# Side-chain substitutions in a minibinder against an SCP2 domain-containing protein

Target, an SCP2 domain-containing protein from unclassified Chloroflexota: MAEELTIEELMKRMPKAFLPEKAQGVEAVIQFHFTGGEAGDWYAAIAGGACSVDRGRRDNPTLAVTVDEQDWISIIGGKLNAMSAFAEQRLKLKGDLGLAMKMMGYFKL

Starting binder, 63 residues: DEEEERERRLAARVILVLIIITLAIVLIILRDRGGEDNGEEVERLRRMLRKFQEQDEYMRRNA

Here is the predicted structure of the unmutated complex.
């Protein structure tokens, strides 16, 4: 039985690593624009000490990621090197990089 | 409870990838701006990047 990752699975799992006590008073949105397939737009929102994910687009996201959905699945699954994809412009990231760096403390790695 | 730990690791890998790419971008920006005071900060950020890349590789092998 083959293990297959989907964008829905990856997005819905993001809250599993969230640390509410570290993110009190934080409001942030990570917007994903998945291309090349049917996944479309997804976002992860941090507010009220909680992390939630849903389909759709939020205005003025803190950080926006644009990437082909198969590339993203390959990156997370370990088959495509993230730095290589970034260097080839297959993954694009825009937004508040200072906040992006702080986000490492809001999730259990 | 093996399934729940696997799901947490997938979530953690998403965050690690975002951190790695963010560090790469910051390093590019700092290199472009130059300056004598940036040398220590750049090296510290490079060490952080290597640390997170190693953690991502470890998690990939243990996924």
């Amino acid at each position: 039985m083959a293990e297959e990752l989907t964008i829905e699975e990856l997005m819905k799992r993001m809250p599993k690593a969230f640390l509410p006590e570290k993110a009190q008073g934080v409001e942030a949105v990570i917007q994903f624009h998945f291309t090349g397939g049917e996944a479309g737009d997804w976002y992860a929102a941090i507010a009220g000490g909680a992390c939630s994910v849903d389909r759709g687009r939020r205005d003025n996201p803190t950080l926006a990621v644009t990437v082909d959905e198969q590339d993203w699945i390959s990156i997370i699954g370990g088959k495509l090197n993230a730095m290589s994809a970034f260097a080839e412009q297959r993954l694009k990231l825009k937004g508040d990089l200072g906040l992006a760096m702080k986000m490492m403390g809001y999730f259990k790695l | 409870d093996e399934e729940e730990e696997r799901e947490r690791r997938l979530a953690a890998r998403v965050i690690l990838v975002l951190i790695i790419i963010t560090l790469a971008i910051v390093l590019i920006i700092l290199r472009d701006r130059g300056g004598e005071d940036n040398g220590e900060e750049v090296e510290r950020l490079r060490r952080m990047l290597r640390k997170f890349q190693e953690q991502d590789e470890y998690m990939r092998r243990n996924a």

The site was a largely hydrophobic surface formed by target helices, strands and loops, with Arg13, Lys16 and Lys108 providing a basic rim. The binder laid its first helix along this surface, while its second helix made sparser contacts. All structures and binding outcomes here were computed, and none was measured in an assay. Each mutant was compared with the template, the best design up to that point.

## The target's C-terminus and Met101

In terms of predicted binding, Q55V in helix 2 was a step backward from the template. Binder Gln55 had hydrogen-bonded to the backbone of target Leu109, which a valine side chain cannot do. The mutant could not be placed reliably, so the role of that bond remained an inference.

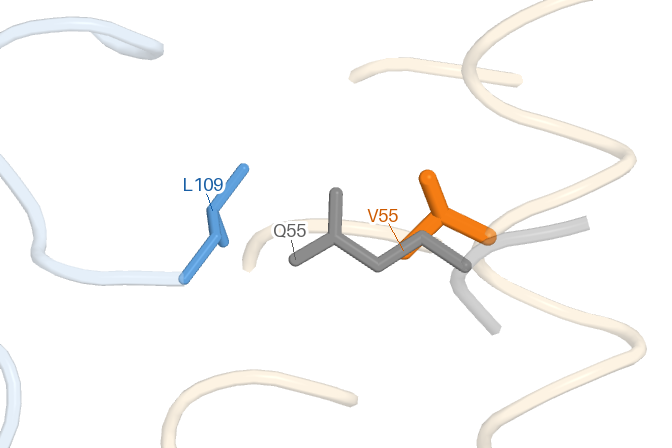
Q55V beside target Leu109, with the old side chain in gray, the new one in orange and target residues in blue. Here and below, any dashes link polar atoms that lie close in one sampled model; the discussion ignores those that don't recur across predictions.

One would expect the helix 1 mutant L23W to bind more weakly than the template. Binder Leu23 had rested against target Met101, whereas tryptophan gave no dependable complex. The rigid indole may have been too bulky there.

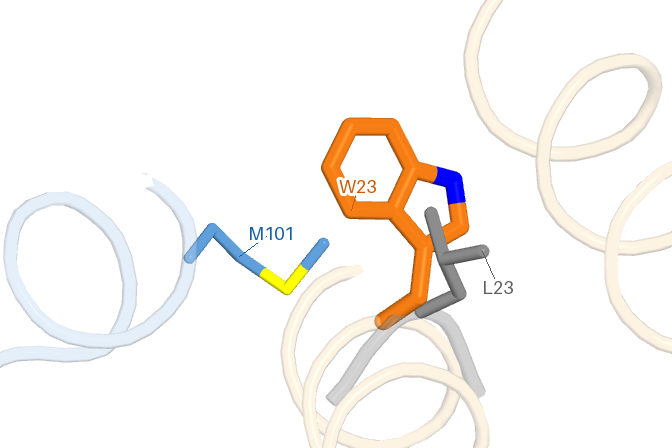
L23W and target Met101.

## Helix 1 near target Met14 and Arg13

With V14I included, the binder was predicted to outbind the template. Isoleucine kept valine's contacts with target Met14 and Ile76 and also reached Trp72, suggesting that its extra carbon filled spare hydrophobic space. Binder Arg13 gained a hydrogen bond to the target Ile75 backbone, although binder Leu16 and Val17 lost contact with target Leu109 and Trp72, respectively. V14I was carried forward.

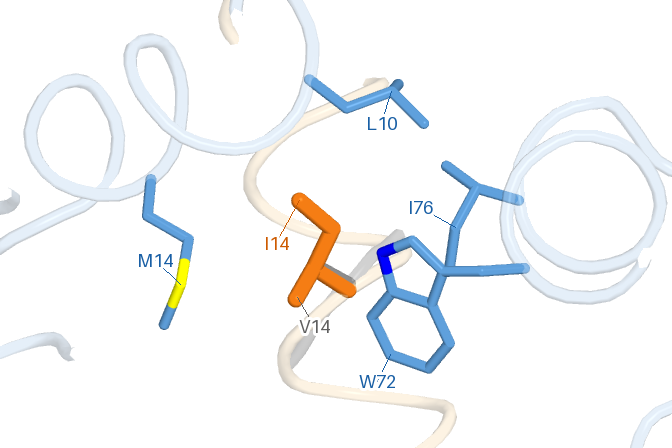
V14I among target Leu10, Met14, Trp72 and Ile76.

The L10V mutant was expected to bind more avidly than the template. Both leucine and valine lay against target Arg13, so the contacts did not explain the gain. L10V was retained.

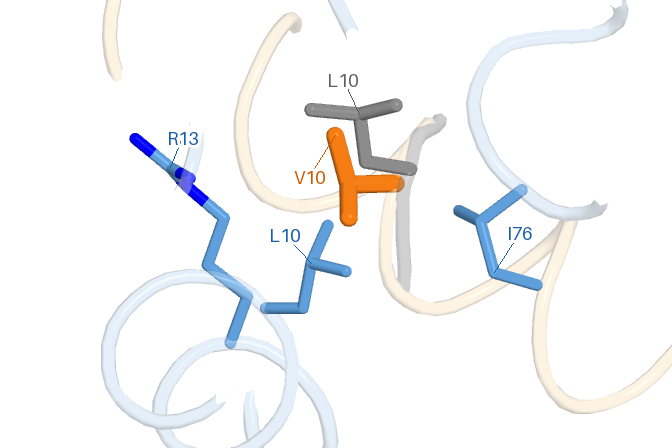
L10V with target Leu10, Arg13 and Ile76.

## The middle of helix 1

The I19L mutant was computed to bind on par with the template. Binder Ile19 had touched target Met104 and Leu109, and leucine kept only Met104. A similarly sized hydrophobic group apparently sufficed, and Ile19 was left in place.

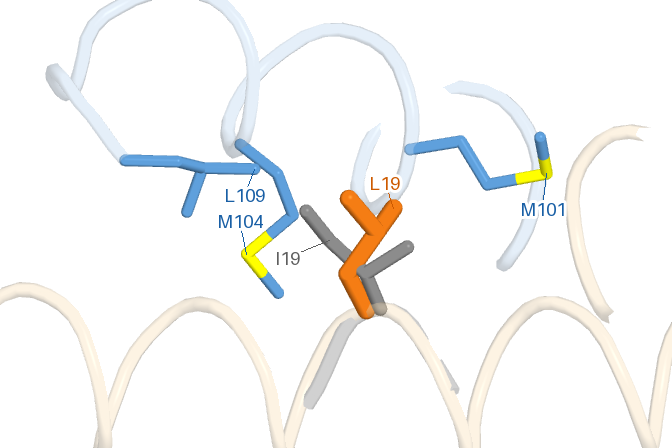
I19L near target Met101, Met104 and Leu109.

For predicted binding, I21V was neither a gain nor a loss. The shorter side chain gave up target Ala82 and Met83 but still met Phe86, Leu91 and Leu93, which may have been the more important partners. The template kept Ile21.

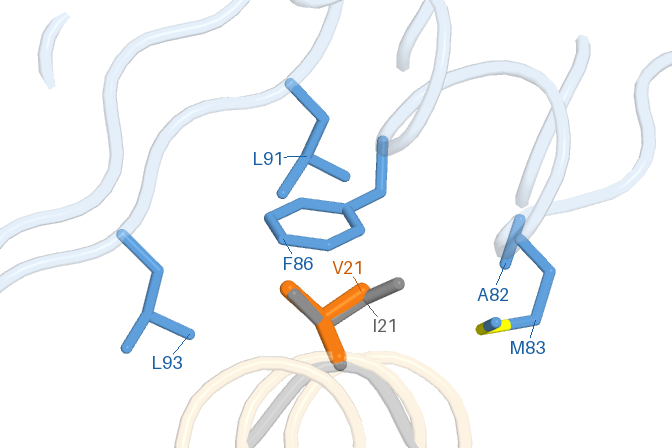
I21V with target Ala82, Met83, Phe86, Leu91 and Leu93.

One would expect T22S to leave binding about as tight as before. Binder Thr22 had contacted target Leu97 and Met101, while serine, lacking the methyl group, reached only Leu97. Binder Arg8 and Val17 also lost contact with target Lys16 and Ile76, respectively, at no evident cost. The substitution was not adopted.

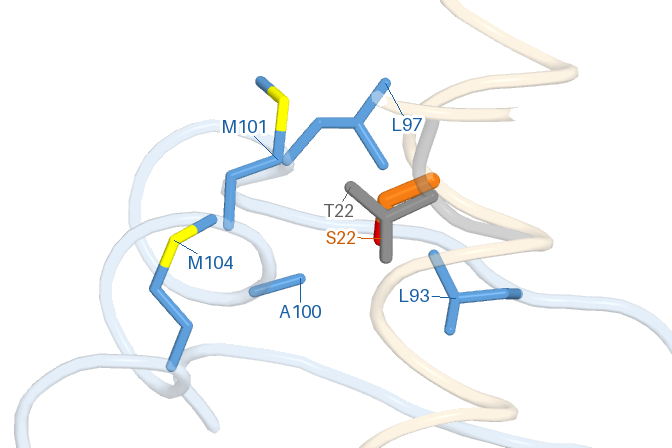
T22S amid target Leu93, Leu97, Ala100, Met101 and Met104.

## The basic rim and the backbone around target Ile76

With R8Q in helix 1, predicted binding tracked the template closely. Binder Arg8 had lain against target Lys16, Ala17 and Lys108, whereas glutamine only grazed the lysines. Relief of charge repulsion with Lys108 may have offset the lost packing. Arg8 stayed.

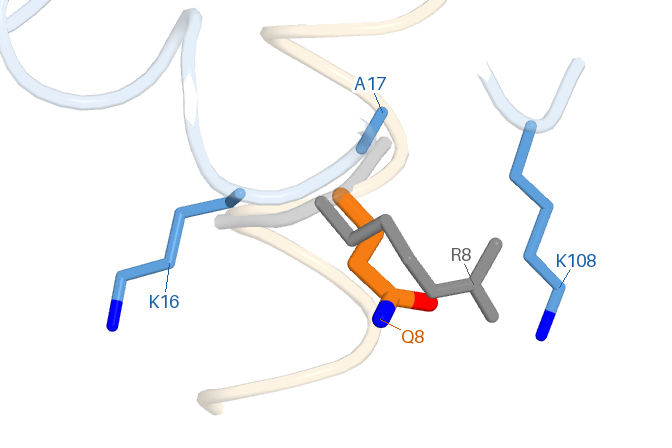
R8Q facing target Lys16, Ala17 and Lys108.

The R13V mutant, also in helix 1, was expected to bind far less avidly than the template. Binder Arg13 had leaned on target Ile76 and hydrogen-bonded to the backbone of Ile75 and Ile76. No trustworthy complex emerged with valine, which cannot form these side-chain bonds and is also a comparatively poor helix former.

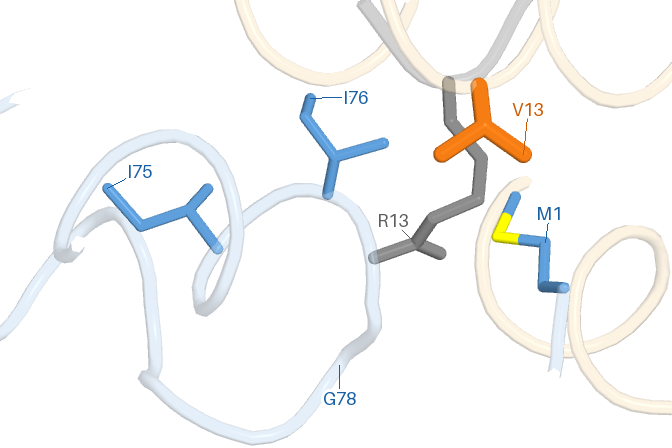
R13V with target Met1, Ile75, Ile76 and Gly78.

## Helix 1 near target Phe86

The I25T mutant showed stronger predicted binding than the template. Threonine, smaller and more polar, kept isoleucine's contacts with target Phe86 and Leu97 but not Leu93. Binder Ala11, Leu18 and Ile19 newly reached target Lys16, Phe32 and Met101, respectively, while binder Arg8 left target Ala17 and binder Ile21 left Ala82 and Met83. Reduced bulk may have let the helix settle differently. I25T joined the template.

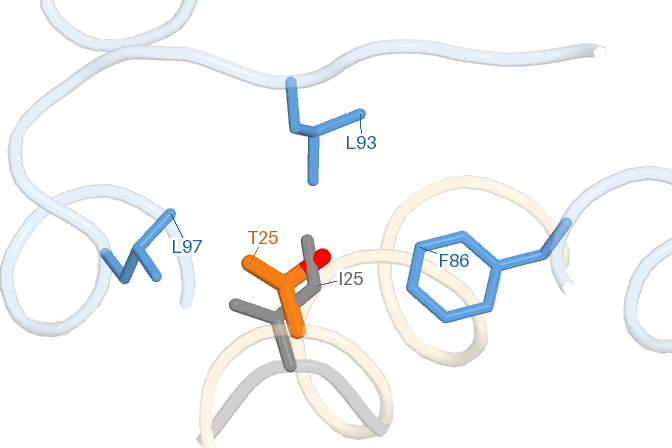
I25T against target Phe86, Leu93 and Leu97.

## The N-terminal part of helix 1

In terms of modelled binding, V10T was level with the template. Binder Val10 had touched target Leu5 and Arg13. Threonine lost Leu5 but added a hydrogen bond to Arg13, and binder Ile14 slipped away from target Trp72. These changes may have cancelled out, and Val10 was kept.

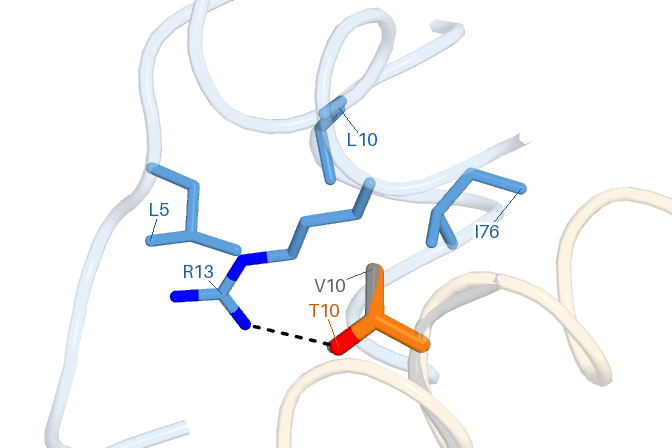
V10T with target Leu5, Leu10, Arg13 and Ile76.

One would expect the E3K mutant to bind as tightly as the template. Neither glutamate nor lysine made a persistent target contact, which probably explained the indifference to charge reversal. Glu3 remained.

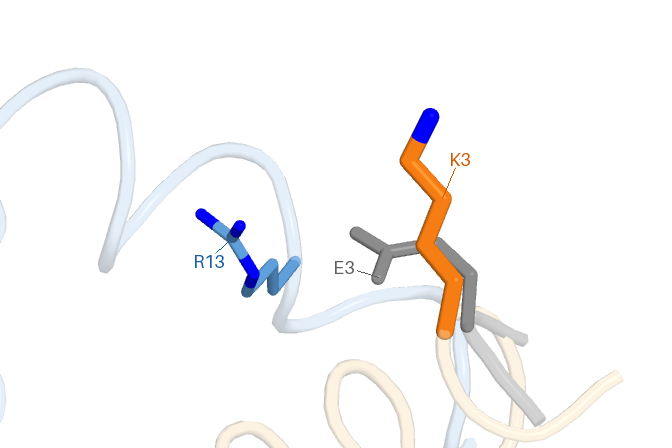
E3K and target Arg13.

## Both helices near target Ile75 and Ile76

With R13L included, the binder was predicted to outperform the template. Leucine only brushed target Ile76 and gave up arginine's hydrogen bonds to the Ile75 and Ile76 backbone, but binder Arg60 in helix 2 took them over. Binder Gln55 gained packing with target Leu109, while binder Ile14 and Gln53 lost target Trp72 and Met83, respectively.

Arg13 was therefore dispensable, and loss of its bonds alone could not account for R13V. Leucine may have supported the helix better than β-branched valine, although the two were tested on different templates. R13L was carried forward.

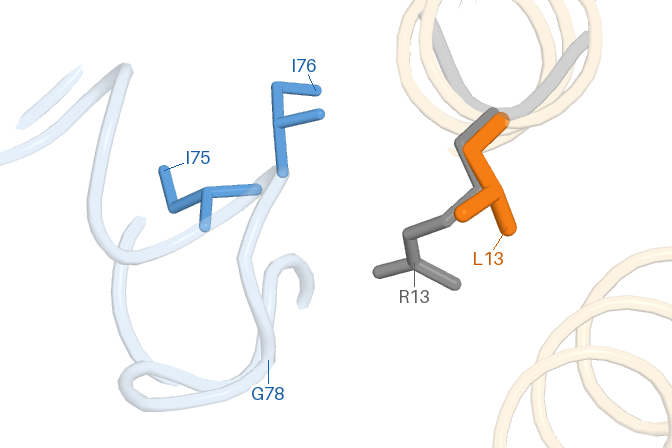
R13L beside target Ile75, Ile76 and Gly78.

The R60E mutant was expected to bind far less avidly than the template. Binder Arg60 had been donating hydrogen bonds to the backbone of target Ile75 and Ile76, and with glutamate the binder could not be placed with confidence. Exposed carbonyls at a helix end favor a positive donor and would plausibly repel a carboxylate.

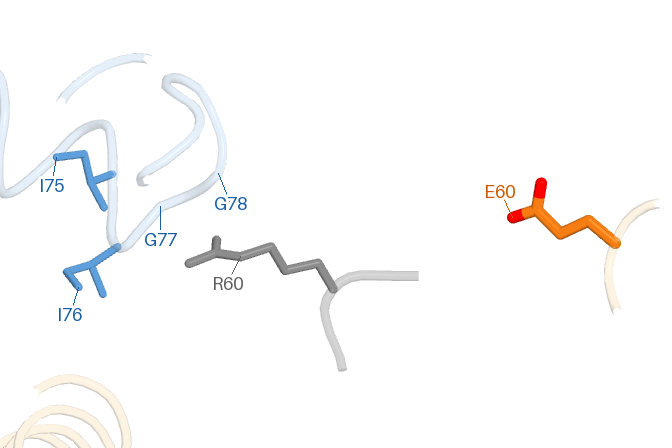
R60E laid onto the template's pose, with target Ile75, Ile76, Gly77 and Gly78.

## Helix 1 against target Leu109

The I15V mutant showed far weaker predicted binding than the template. Binder Ile15 had nestled against target Met104, Phe107 and Leu109. The mutant adopted a different pose, in which Val15 met Met83 and Leu91 instead. The full isoleucine side chain therefore seemed to help hold the helix in position.

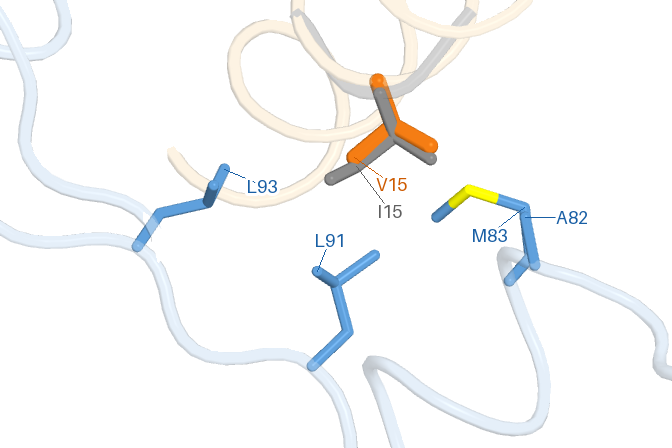
I15V with the old binder laid onto the new pose, near target Ala82, Met83, Leu91 and Leu93.

For computed binding, L16P was a large step backward. Binder Leu16 had contacted target Leu109, and proline yielded no credible complex. Lacking a backbone NH, proline probably disrupted the main binding helix.

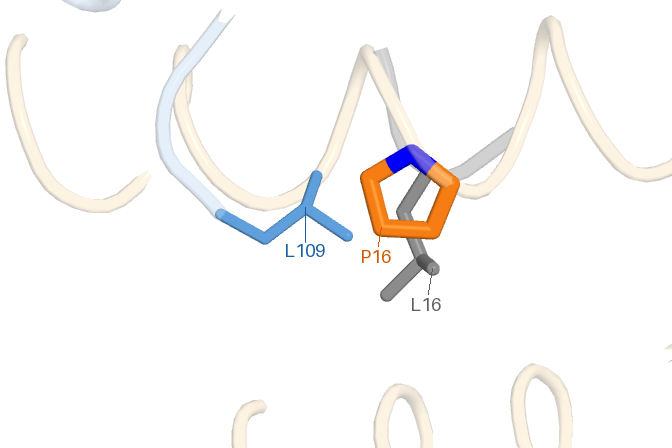
L16P laid onto the template's pose, beside target Leu109.

## The target-facing side of helix 2

One would expect D56H to weaken binding relative to the template. Binder Asp56 had made no lasting target contact, and histidine only skimmed target Ile75 and Ile76. Binder Arg6, Arg8 and Val10 gained contacts with target Met1, Ala17 and Leu5, respectively. However, binder Val17 lost target Ala82, binder Ile19 lost Leu109, and binder Arg60 lost its hydrogen bond to Ile75. The ring may have crowded Arg60, or the aspartate may have helped to orient it. Asp56 was kept.

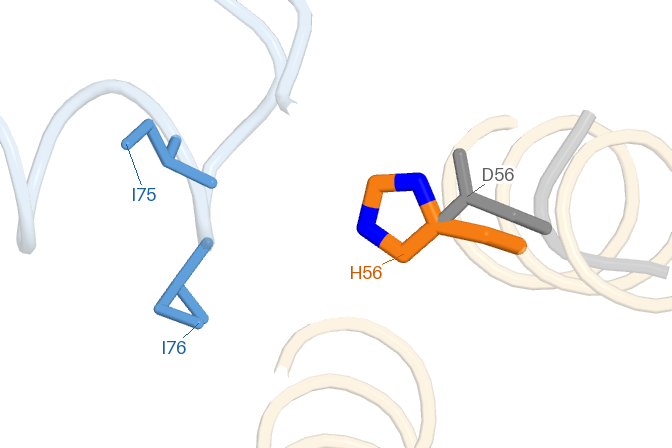
D56H near target Ile75 and Ile76.

## The interface as a whole

The best design combined L10V, R13L, V14I and I25T. It had a confidently modelled interface and was predicted to bind far better than the starting binder.

Final binder: DEEEERERRVAALIILVLIIITLATVLIILRDRGGEDNGEEVERLRRMLRKFQEQDEYMRRNA

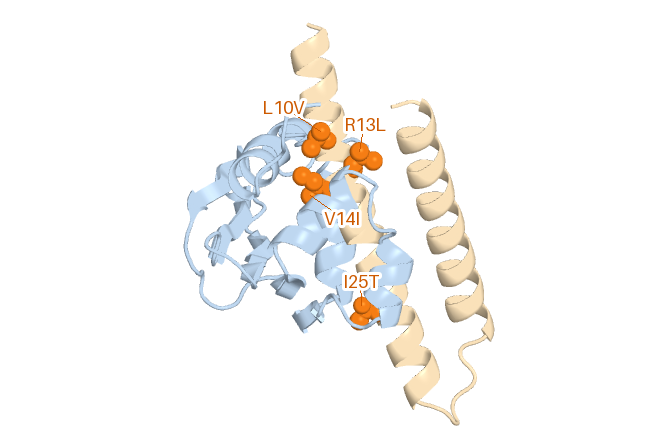
The final complex, with the target in pale blue, the binder in pale orange and side chains that differ from the start as orange spheres.

The predictions favored an unbroken first helix with closely fitted aliphatic side chains. These included binder Ile14 against target Leu10, Met14 and Ile76, and binder Ile15 against target Met104, Phe107 and Leu109. Binder Val17, Leu18 and Ile21 covered the surface around target Trp72 and Phe86, and slightly different side chains were tolerated at binder positions 19, 21 and 22. Smaller residues were preferred at binder positions 10 (valine or threonine) and 25 (threonine), and leucine at 13.

Among polar contacts, the predictions favored an arginine at the backbone of target Ile75 and Ile76, finally supplied by binder Arg60. Binder Glu7 kept a salt bridge to target Lys16, although it was never varied, and charge at binder positions 3 and 8 mattered little. The binder substitutions disfavored by the predictions were valine at 13, 15 or 55, proline at 16, tryptophan at 23, histidine at 56 and glutamate at 60.